# Designing a minibinder against a sensory rhodopsin transducer

The surface this binder covers, on a sensory rhodopsin transducer from Bacillota, consists of beta strands and their neighbouring loops. It draws on both ends of the target chain and mixes nonpolar side chains with polar and charged ones.

Target sequence: MYTYSIPDAYWHSKSNGCFPSHESVCVLNAGRKPAHLSMTLYFEDREKLEGFNSVVEPERTAHIRMDRQKNNAGQTVPMDTPYAIVIKSDVPLKVQYTRMDTSQSEMAIMTAMVKAE

Starting minibinder, 93 residues: GIVIDARTTRDVIRQLRRAIRELRRELGRDGRPTRVTIIYEASMRRVGRALKRVFPRAPNQAIEGQIMTFTFISPSPRRAIRRLRQIVRLAEQ

Structure prediction before any mutation:
Amino acid sequence: MYTYSIPDAYWHSKSNGCFPSHESVCVLNAGRKPAHLSMTLYFEDREKLEGFNSVVEPERTAHIRMDRQKNNAGQTVPMDTPYAIVIKSDVPLKVQYTRMDTSQSEMAIMTAMVKAE
Amino acid sequence: GIVIDARTTRDVIRQLRRAIRELRRELGRDGRPTRVTIIYEASMRRVGRALKRVFPRAPNQAIEGQIMTFTFISPSPRRAIRRLRQIVRLAEQ
Repeated sequence: MYTYSIPDAYWHSKSNGCFPSHESVCVLNAGRKPAHLSMTLYFEDREKLEGFNSVVEPERTAHIRMDRQKNNAGQTVPMDTPYAIVIKSDVPLKVQYTRMDTSQSEMAIMTAMVKAE
Repeated sequence: GIVIDARTTRDVIRQLRRAIRELRRELGRDGRPTRVTIIYEASMRRVGRALKRVFPRAPNQAIEGQIMTFTFISPSPRRAIRRLRQIVRLAEQ
């Protein structure tokens, strides 16, 4: 079991212009077996949300838009709420987190490669 | 675009100051969008703090051992200079 942690995530409700603020978790499965991923969201003052599951086939990538996710209970990622993402996978992955913030006059983009724990 | 790629906080500040000087030479030109990319180590807490103060809705991840890439696009060289000066001032605190 491989664990990837993103301790500072945030989905802004505000956007300037035609590009909405959003976040992506980009995953590469360069292996020979399907990757079974689960994501858990942790918050400052709320109960965690679990059950955001997906599969990434061998030799494939996935671009997981956090603003489009629903878990097994139909819950979504809340806007304007600081949170953290913990990803567990049964096979090793390359994981990248990207946040695009268009809430100010400058467009700001942050990208970080996420190491397995 | 302008790229800062530094291995220490001091180097980040030095390269930011160089970028400011370079952009000042362009101030008589038409206002073109200016892209600035800052590549730094997440352990450089002063850099991360400064970026969050200048761009408070932008992400700031501090994962030990991670390389961070932060890019902003300002509408003009003059505005980019303003942002870079703010970052330098805050990172020196």

Every structure and binding effect described here is computed rather than measured. Each candidate adds one or two swaps to the best design so far. The starting binder cannot be placed reliably on the target, so what its residues touch is unknown.

## Candidate 1: N60H/I73H

Histidines replace the binder's Asn60, in a loop, and Ile73, in strand 3. This binder is predicted to underperform the starting design. Its placement stays uncertain, and neither swap can be singled out.

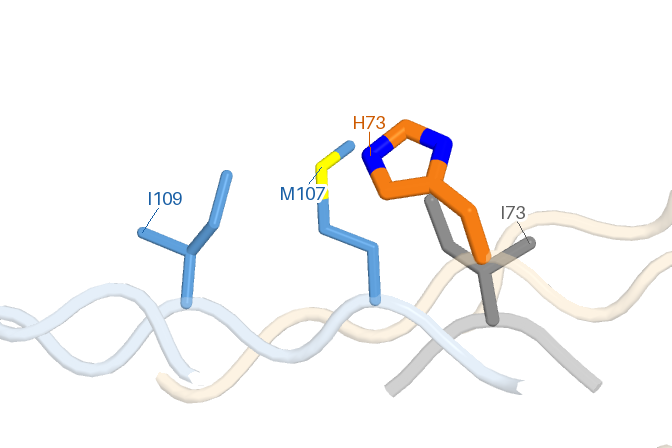
I73H near target Met107 and Ile109, with the old side chain gray, the new one orange and target residues blue. The close-ups each come from a single predicted structure, whose polar contacts are dashed; the discussion ignores those that don't recur across predictions.

## Candidate 2: R79N

Binder Arg79, in helix 3, becomes a shorter, neutral asparagine. Predicted affinity is about level, and the swap is not kept. Asn79 forms a hydrogen bond with target Glu106, apparently for no net benefit.

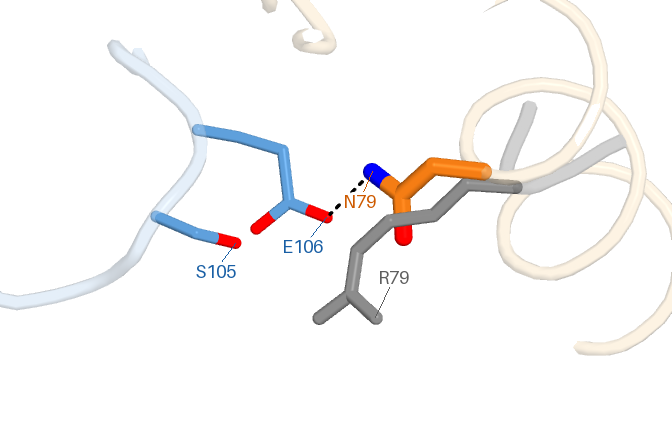
R79N beside target Ser105 and Glu106.

## Candidate 3: R57K/Q66R

Binder loop residues Arg57 and Gln66 become lysine and arginine, adding positive charge. Computed affinity turns out lower. No dependable structure shows why.

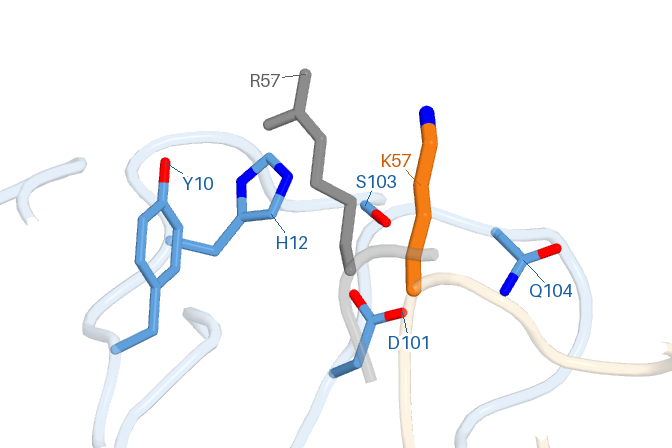
R57K with target Tyr10, His12 and Asp101.

## Candidate 4: R79H

Histidine replaces the binder's helical Arg79. This version is expected to bind much like the starting design, which stays in place. His79 only grazes target Glu106.

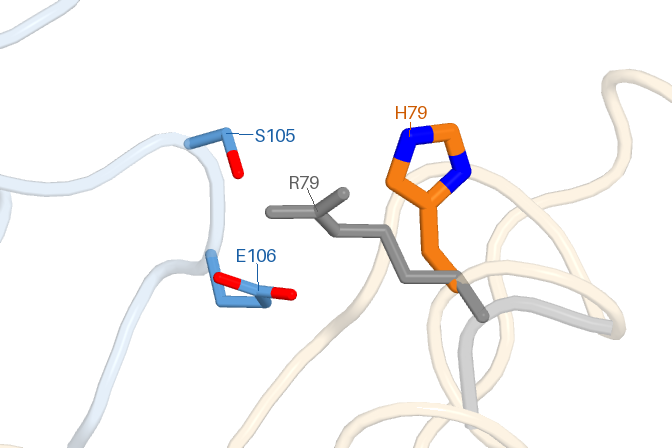
R79H near target Ser105 and Glu106.

## Candidate 5: F72Q/R83E

Binder Phe72, in strand 3, becomes glutamine, while Arg83, in helix 3, becomes glutamate. Modelling suggests that the pair loosens binding. Without a settled pose, either the lost ring or the reversed charge could be responsible.

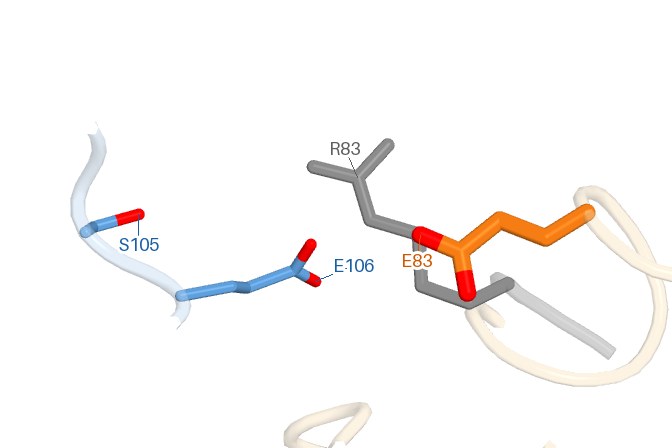
R83E with target Ser105 and Glu106.

## Candidate 6: I73K

Lysine replaces Ile73 in the binder's third strand. The result is predicted to fall short of the starting design. Contacts remain unresolved, but nonpolar, beta-branched isoleucine suits a strand, and losing it may also have hurt candidate 1.

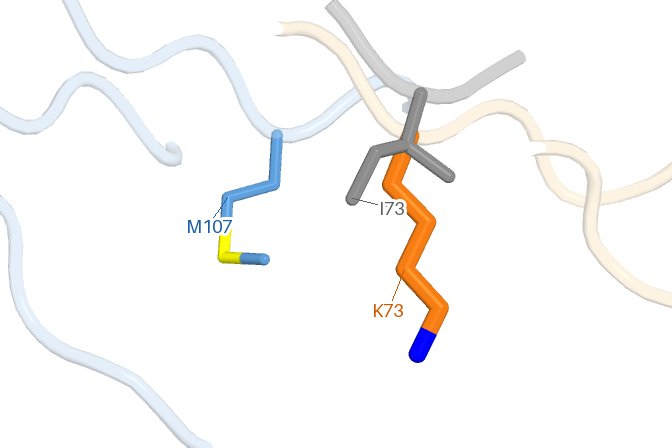
I73K beside target Met107.

## Candidate 7: Q61I/Q66D

Binder loop residues Gln61 and Gln66 become nonpolar isoleucine and acidic aspartate. The variant shows a loss of predicted affinity. Its pose is too uncertain to suggest a cause.

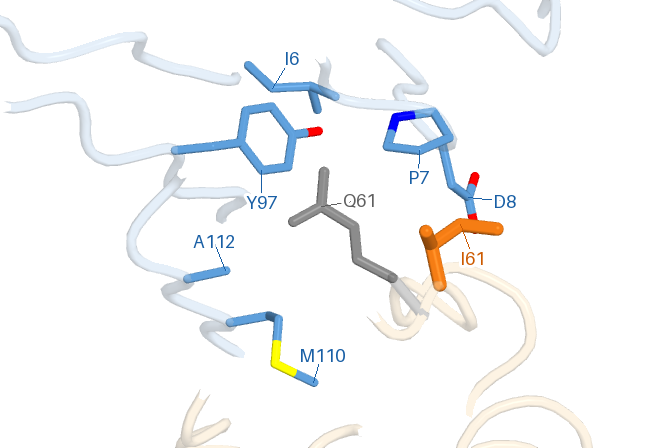
Q61I with target Pro7, Asp8, Tyr97 and Met110.

## Candidate 8: R57N

Asparagine replaces Arg57 in the binder's loop. Computed affinity turns out essentially unchanged, and the swap is dropped. The binder still lacks a clear placement, but positive charge here seems dispensable.

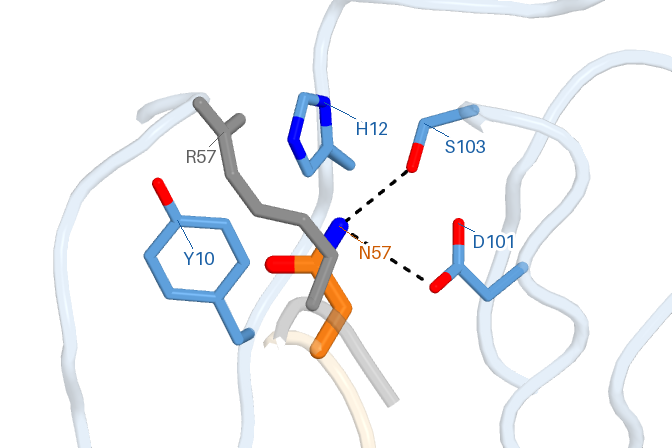
R57N near target Tyr10, His12 and Asp101.

## Candidate 9: P59E/F72K

The binder's loop Pro59 becomes glutamate and its strand Phe72 becomes lysine. With these swaps, it is expected to bind more loosely. No contacts can be assigned, though losing proline's rigidity or phenylalanine's nonpolar bulk could matter.

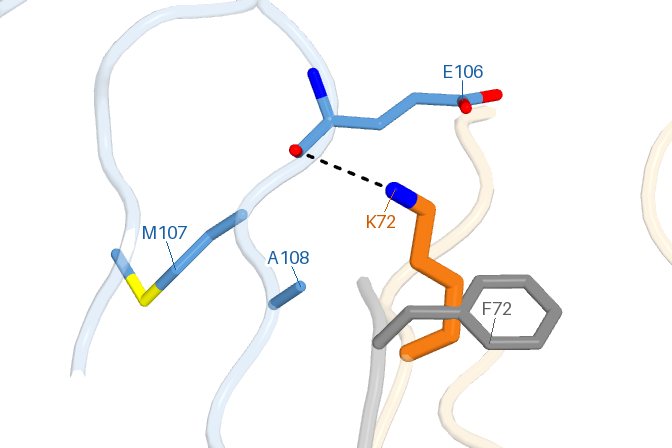
F72K beside target Glu106, Met107 and Ala108.

## Candidate 10: F72R

Binder Phe72 now changes alone, to arginine. The model indicates that this weakens binding. The pose is unresolved, but together with the glutamine and lysine variants, the result suggests that this strand position dislikes strongly polar side chains.

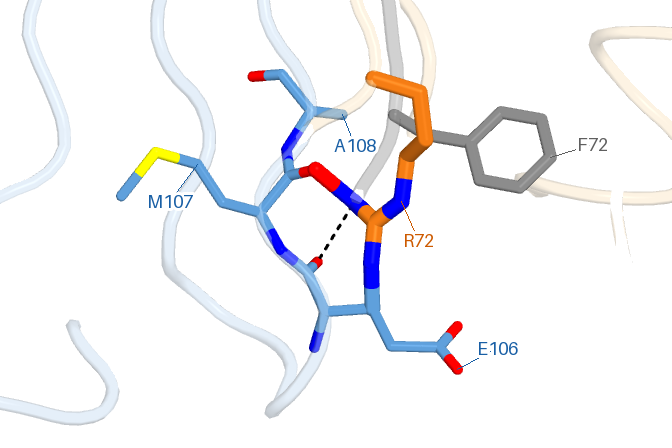
F72R with target Glu106, Met107 and Ala108.

## Candidate 11: S74Y

Binder Ser74, in strand 3, becomes tyrosine. The binder bearing it is predicted to trail the starting design. The ring may be too bulky, although no reliable structure confirms this.

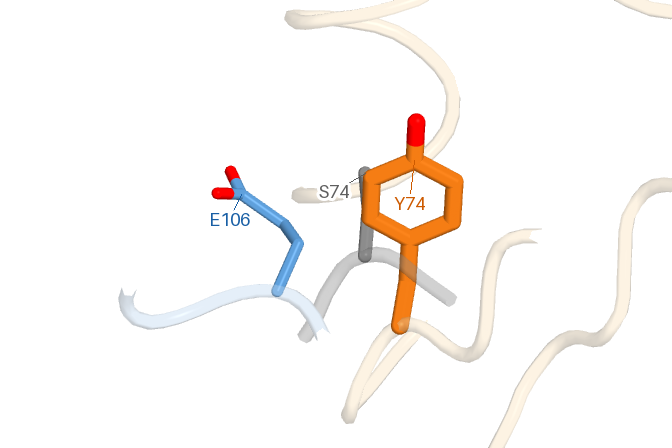
S74Y near target Glu106.

## Candidate 12: R57Y/F72Y

Tyrosines replace the binder's loop Arg57 and strand Phe72. Predicted affinity is roughly at parity, and neither is carried forward. Placement remains uncertain; retaining a ring at position 72 may make that swap tolerable.

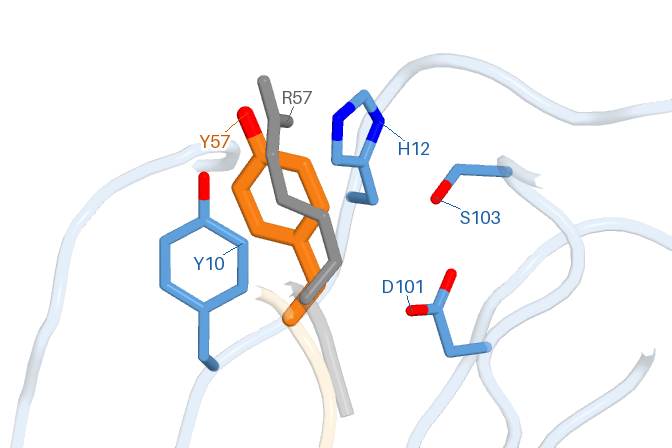
R57Y beside target Tyr10, His12 and Asp101.

## Candidate 13: R57H

Binder Arg57, whose partners are unknown, becomes histidine. Computed affinity turns out higher, making this the best design so far.

The complex now has a defined pose. Binder His57 rests against target Tyr10 and His12 and hydrogen-bonds to His12, with a backbone hydrogen bond to target Arg99 as well. Histidine offers a compact ring whose nitrogens can donate or accept hydrogen bonds. That combination probably suits this partly aromatic, partly polar patch, and arginine, lysine, asparagine and tyrosine do not reproduce it.

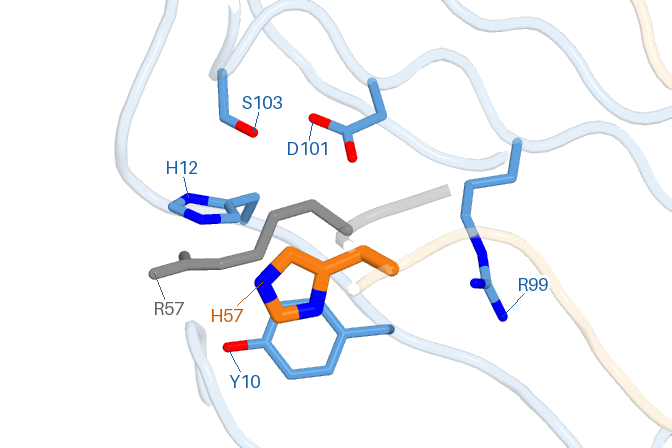
R57H with target Tyr10, His12, Arg99 and Asp101.

## Candidate 14: G65D/I73M

On the R57H binder, loop Gly65, which brushes target Lys115, becomes aspartate. Binder Ile73, paired backbone to backbone with target Met107, becomes methionine. This binder is expected to hold the target far more loosely.

The defined pose disappears. Methionine may support the strand less well, in keeping with the other replacements of Ile73, or the loop may need glycine's flexibility.

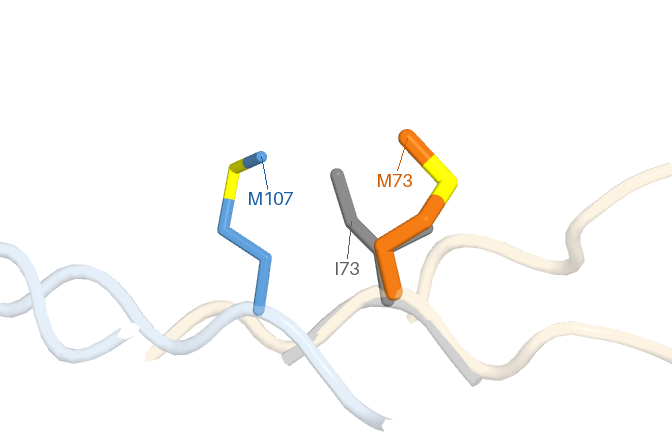
I73M beside target Met107.

## Candidate 15: P59N

Binder Pro59, a loop residue lying against target Met110, becomes asparagine. The modelled complex suggests little change in binding, so proline stays.

Asn59 gives up that contact for a backbone hydrogen bond to target Arg99. Binder Asn60 and Phe72 gain contacts with target Asp8 and Ala108, respectively, while binder Ser74 stops leaning on target Glu106. These changes may roughly cancel.

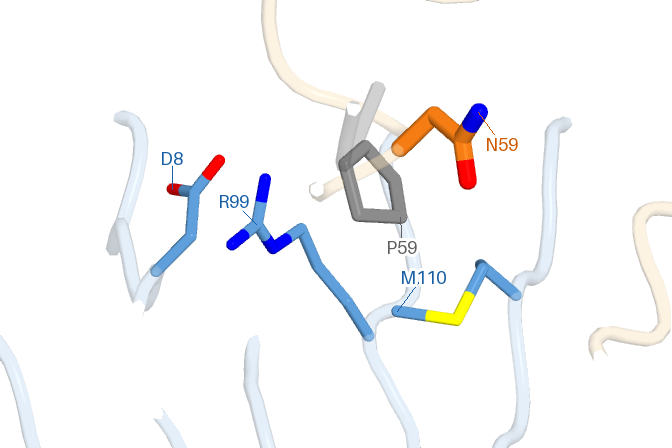
P59N with target Asp8, Arg99 and Met110.

## Candidate 16: F55V/H57F

In the binder's loop, Phe55, which touches target Gln104 and Glu106, becomes valine. Binder His57, the partner of target Tyr10, His12 and Arg99, becomes phenylalanine. This candidate is predicted to underperform the best design so far.

It can no longer be placed reliably. Valine has less reach, and phenylalanine's ring lacks histidine's hydrogen-bonding nitrogens, so either swap could contribute.

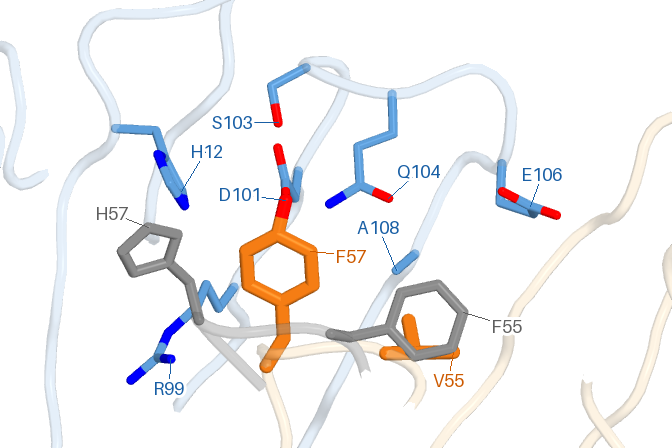
F55V/H57F with target His12, Arg99, Gln104 and Glu106.

## Candidate 17: I63W/F72M

Binder Ile63, a loop residue touching target Pro7, becomes tryptophan. Binder Phe72, against target Glu106, becomes methionine. The variant shows a large gain in predicted affinity, and both swaps join R57H in the best design so far.

Trp63 spreads across target Ile6, Pro7, Asp8, Tyr97, Met110 and Ala112, and hydrogen-bonds to Asp8. Its broad ring, bearing an NH group, suits a mostly nonpolar patch with an acidic neighbour. Met72 keeps the contact with target Glu106.

Elsewhere, binder Phe55 reaches target Ala108, binder Asn60 touches and hydrogen-bonds to target Asp8, and binder Lys52 no longer sits near the like-charged target Arg99. Binder Ser74 loses its packing and hydrogen bond with target Glu106. The contacts point toward tryptophan as a source of the gain, but neither swap is tested alone, so the credit belongs to the pair.

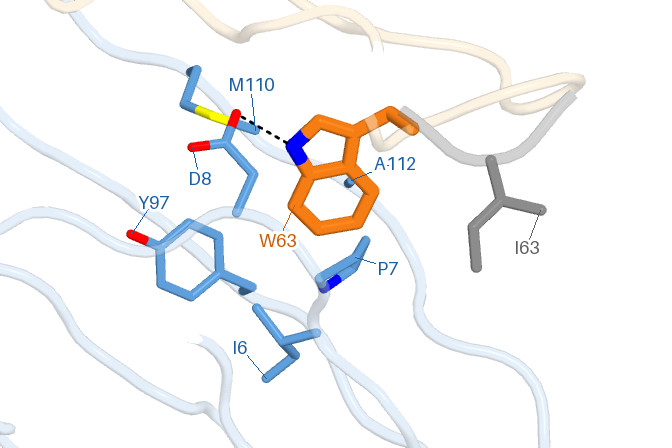
I63W among target Ile6, Pro7, Asp8, Tyr97, Met110 and Ala112, with the old binder laid onto the new pose.

## Candidate 18: W63S/T71A

Binder Trp63, covering the patch around target Pro7 and Tyr97, becomes serine. Binder Thr71, in strand 3 and backbone-paired with target Ile109, becomes alanine. Computed affinity turns out far lower.

Ser63 makes no lasting target contact, and binder Asn60 loses its hydrogen bond to target Asp8. Ala71 preserves the backbone pairing. The uncovered patch is therefore a plausible cause, though alanine's weaker preference for strands may contribute.

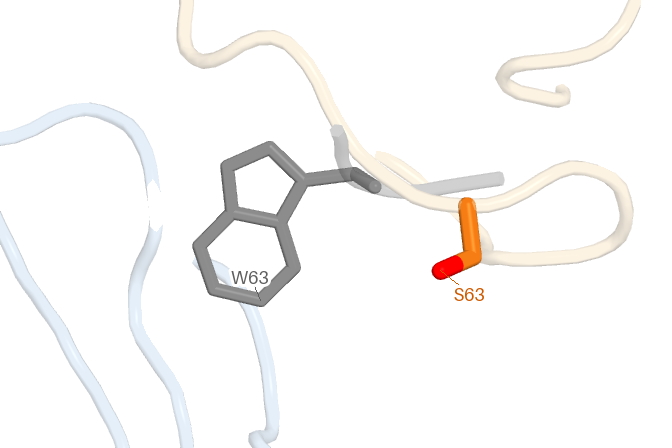
W63S, with the old binder laid onto the new pose and no target residue close enough to draw.

## Candidate 19: S74D

Binder Ser74, in only glancing contact with target Glu106, becomes aspartate. This binder is expected to bind far more loosely than the best design so far.

Asp74 presses against target Glu106, bringing negative charges together, and binder Met72 loses its contact with that glutamate. Repulsion is the likely cost. Since uncharged tyrosine also fares poorly here, size may matter too.

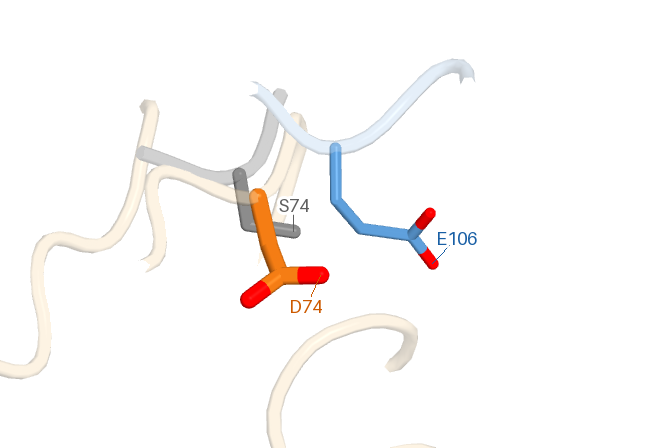
S74D beside target Glu106.

## The resulting design: R57H/I63W/F72M

Candidate 17 is the best overall, with a confidently modelled interface and far better predicted binding than the start.

Final sequence: GIVIDARTTRDVIRQLRRAIRELRRELGRDGRPTRVTIIYEASMRRVGRALKRVFPHAPNQAWEGQIMTFTMISPSPRRAIRRLRQIVRLAEQ

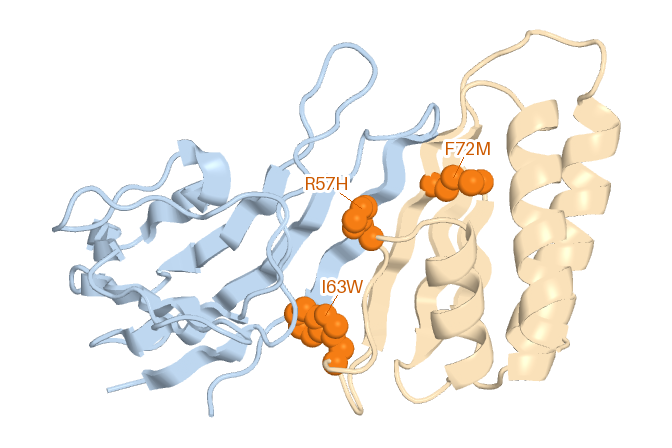
The whole final complex, with the target pale blue, the binder pale orange and the R57H/I63W/F72M side chains as orange spheres.

## What this target wants from a binder

The predictions favor a binder strand that pairs with a target strand: binder Thr69, Thr71 and Ile73 form backbone hydrogen bonds with target Thr111, Ile109 and Met107, respectively. Between them, the binder's nonpolar Met68, Phe70 and Met72 lie against target Ala112, Ala108 and Glu106.

In the binder's loop, they favor a small, hydrogen-bonding ring at position 57, facing target Tyr10 and His12. They also favor tryptophan at 63, introduced together with Met72, over the patch around target Pro7, Tyr97 and Met110. Binder Phe55 and Pro59 add packing, and Asn60 adds hydrogen bonding to target Asp8.

Around target Glu106, the predictions favor neutral or positive neighbours. Binder Arg79 and Arg83 both form salt bridges with it, although Arg79 is replaceable in the starting design. The changes to avoid in the binder appear to be acidic or bulky residues at 74, strongly polar ones at 72, loss of the branched isoleucine at 73, and a small side chain at 63.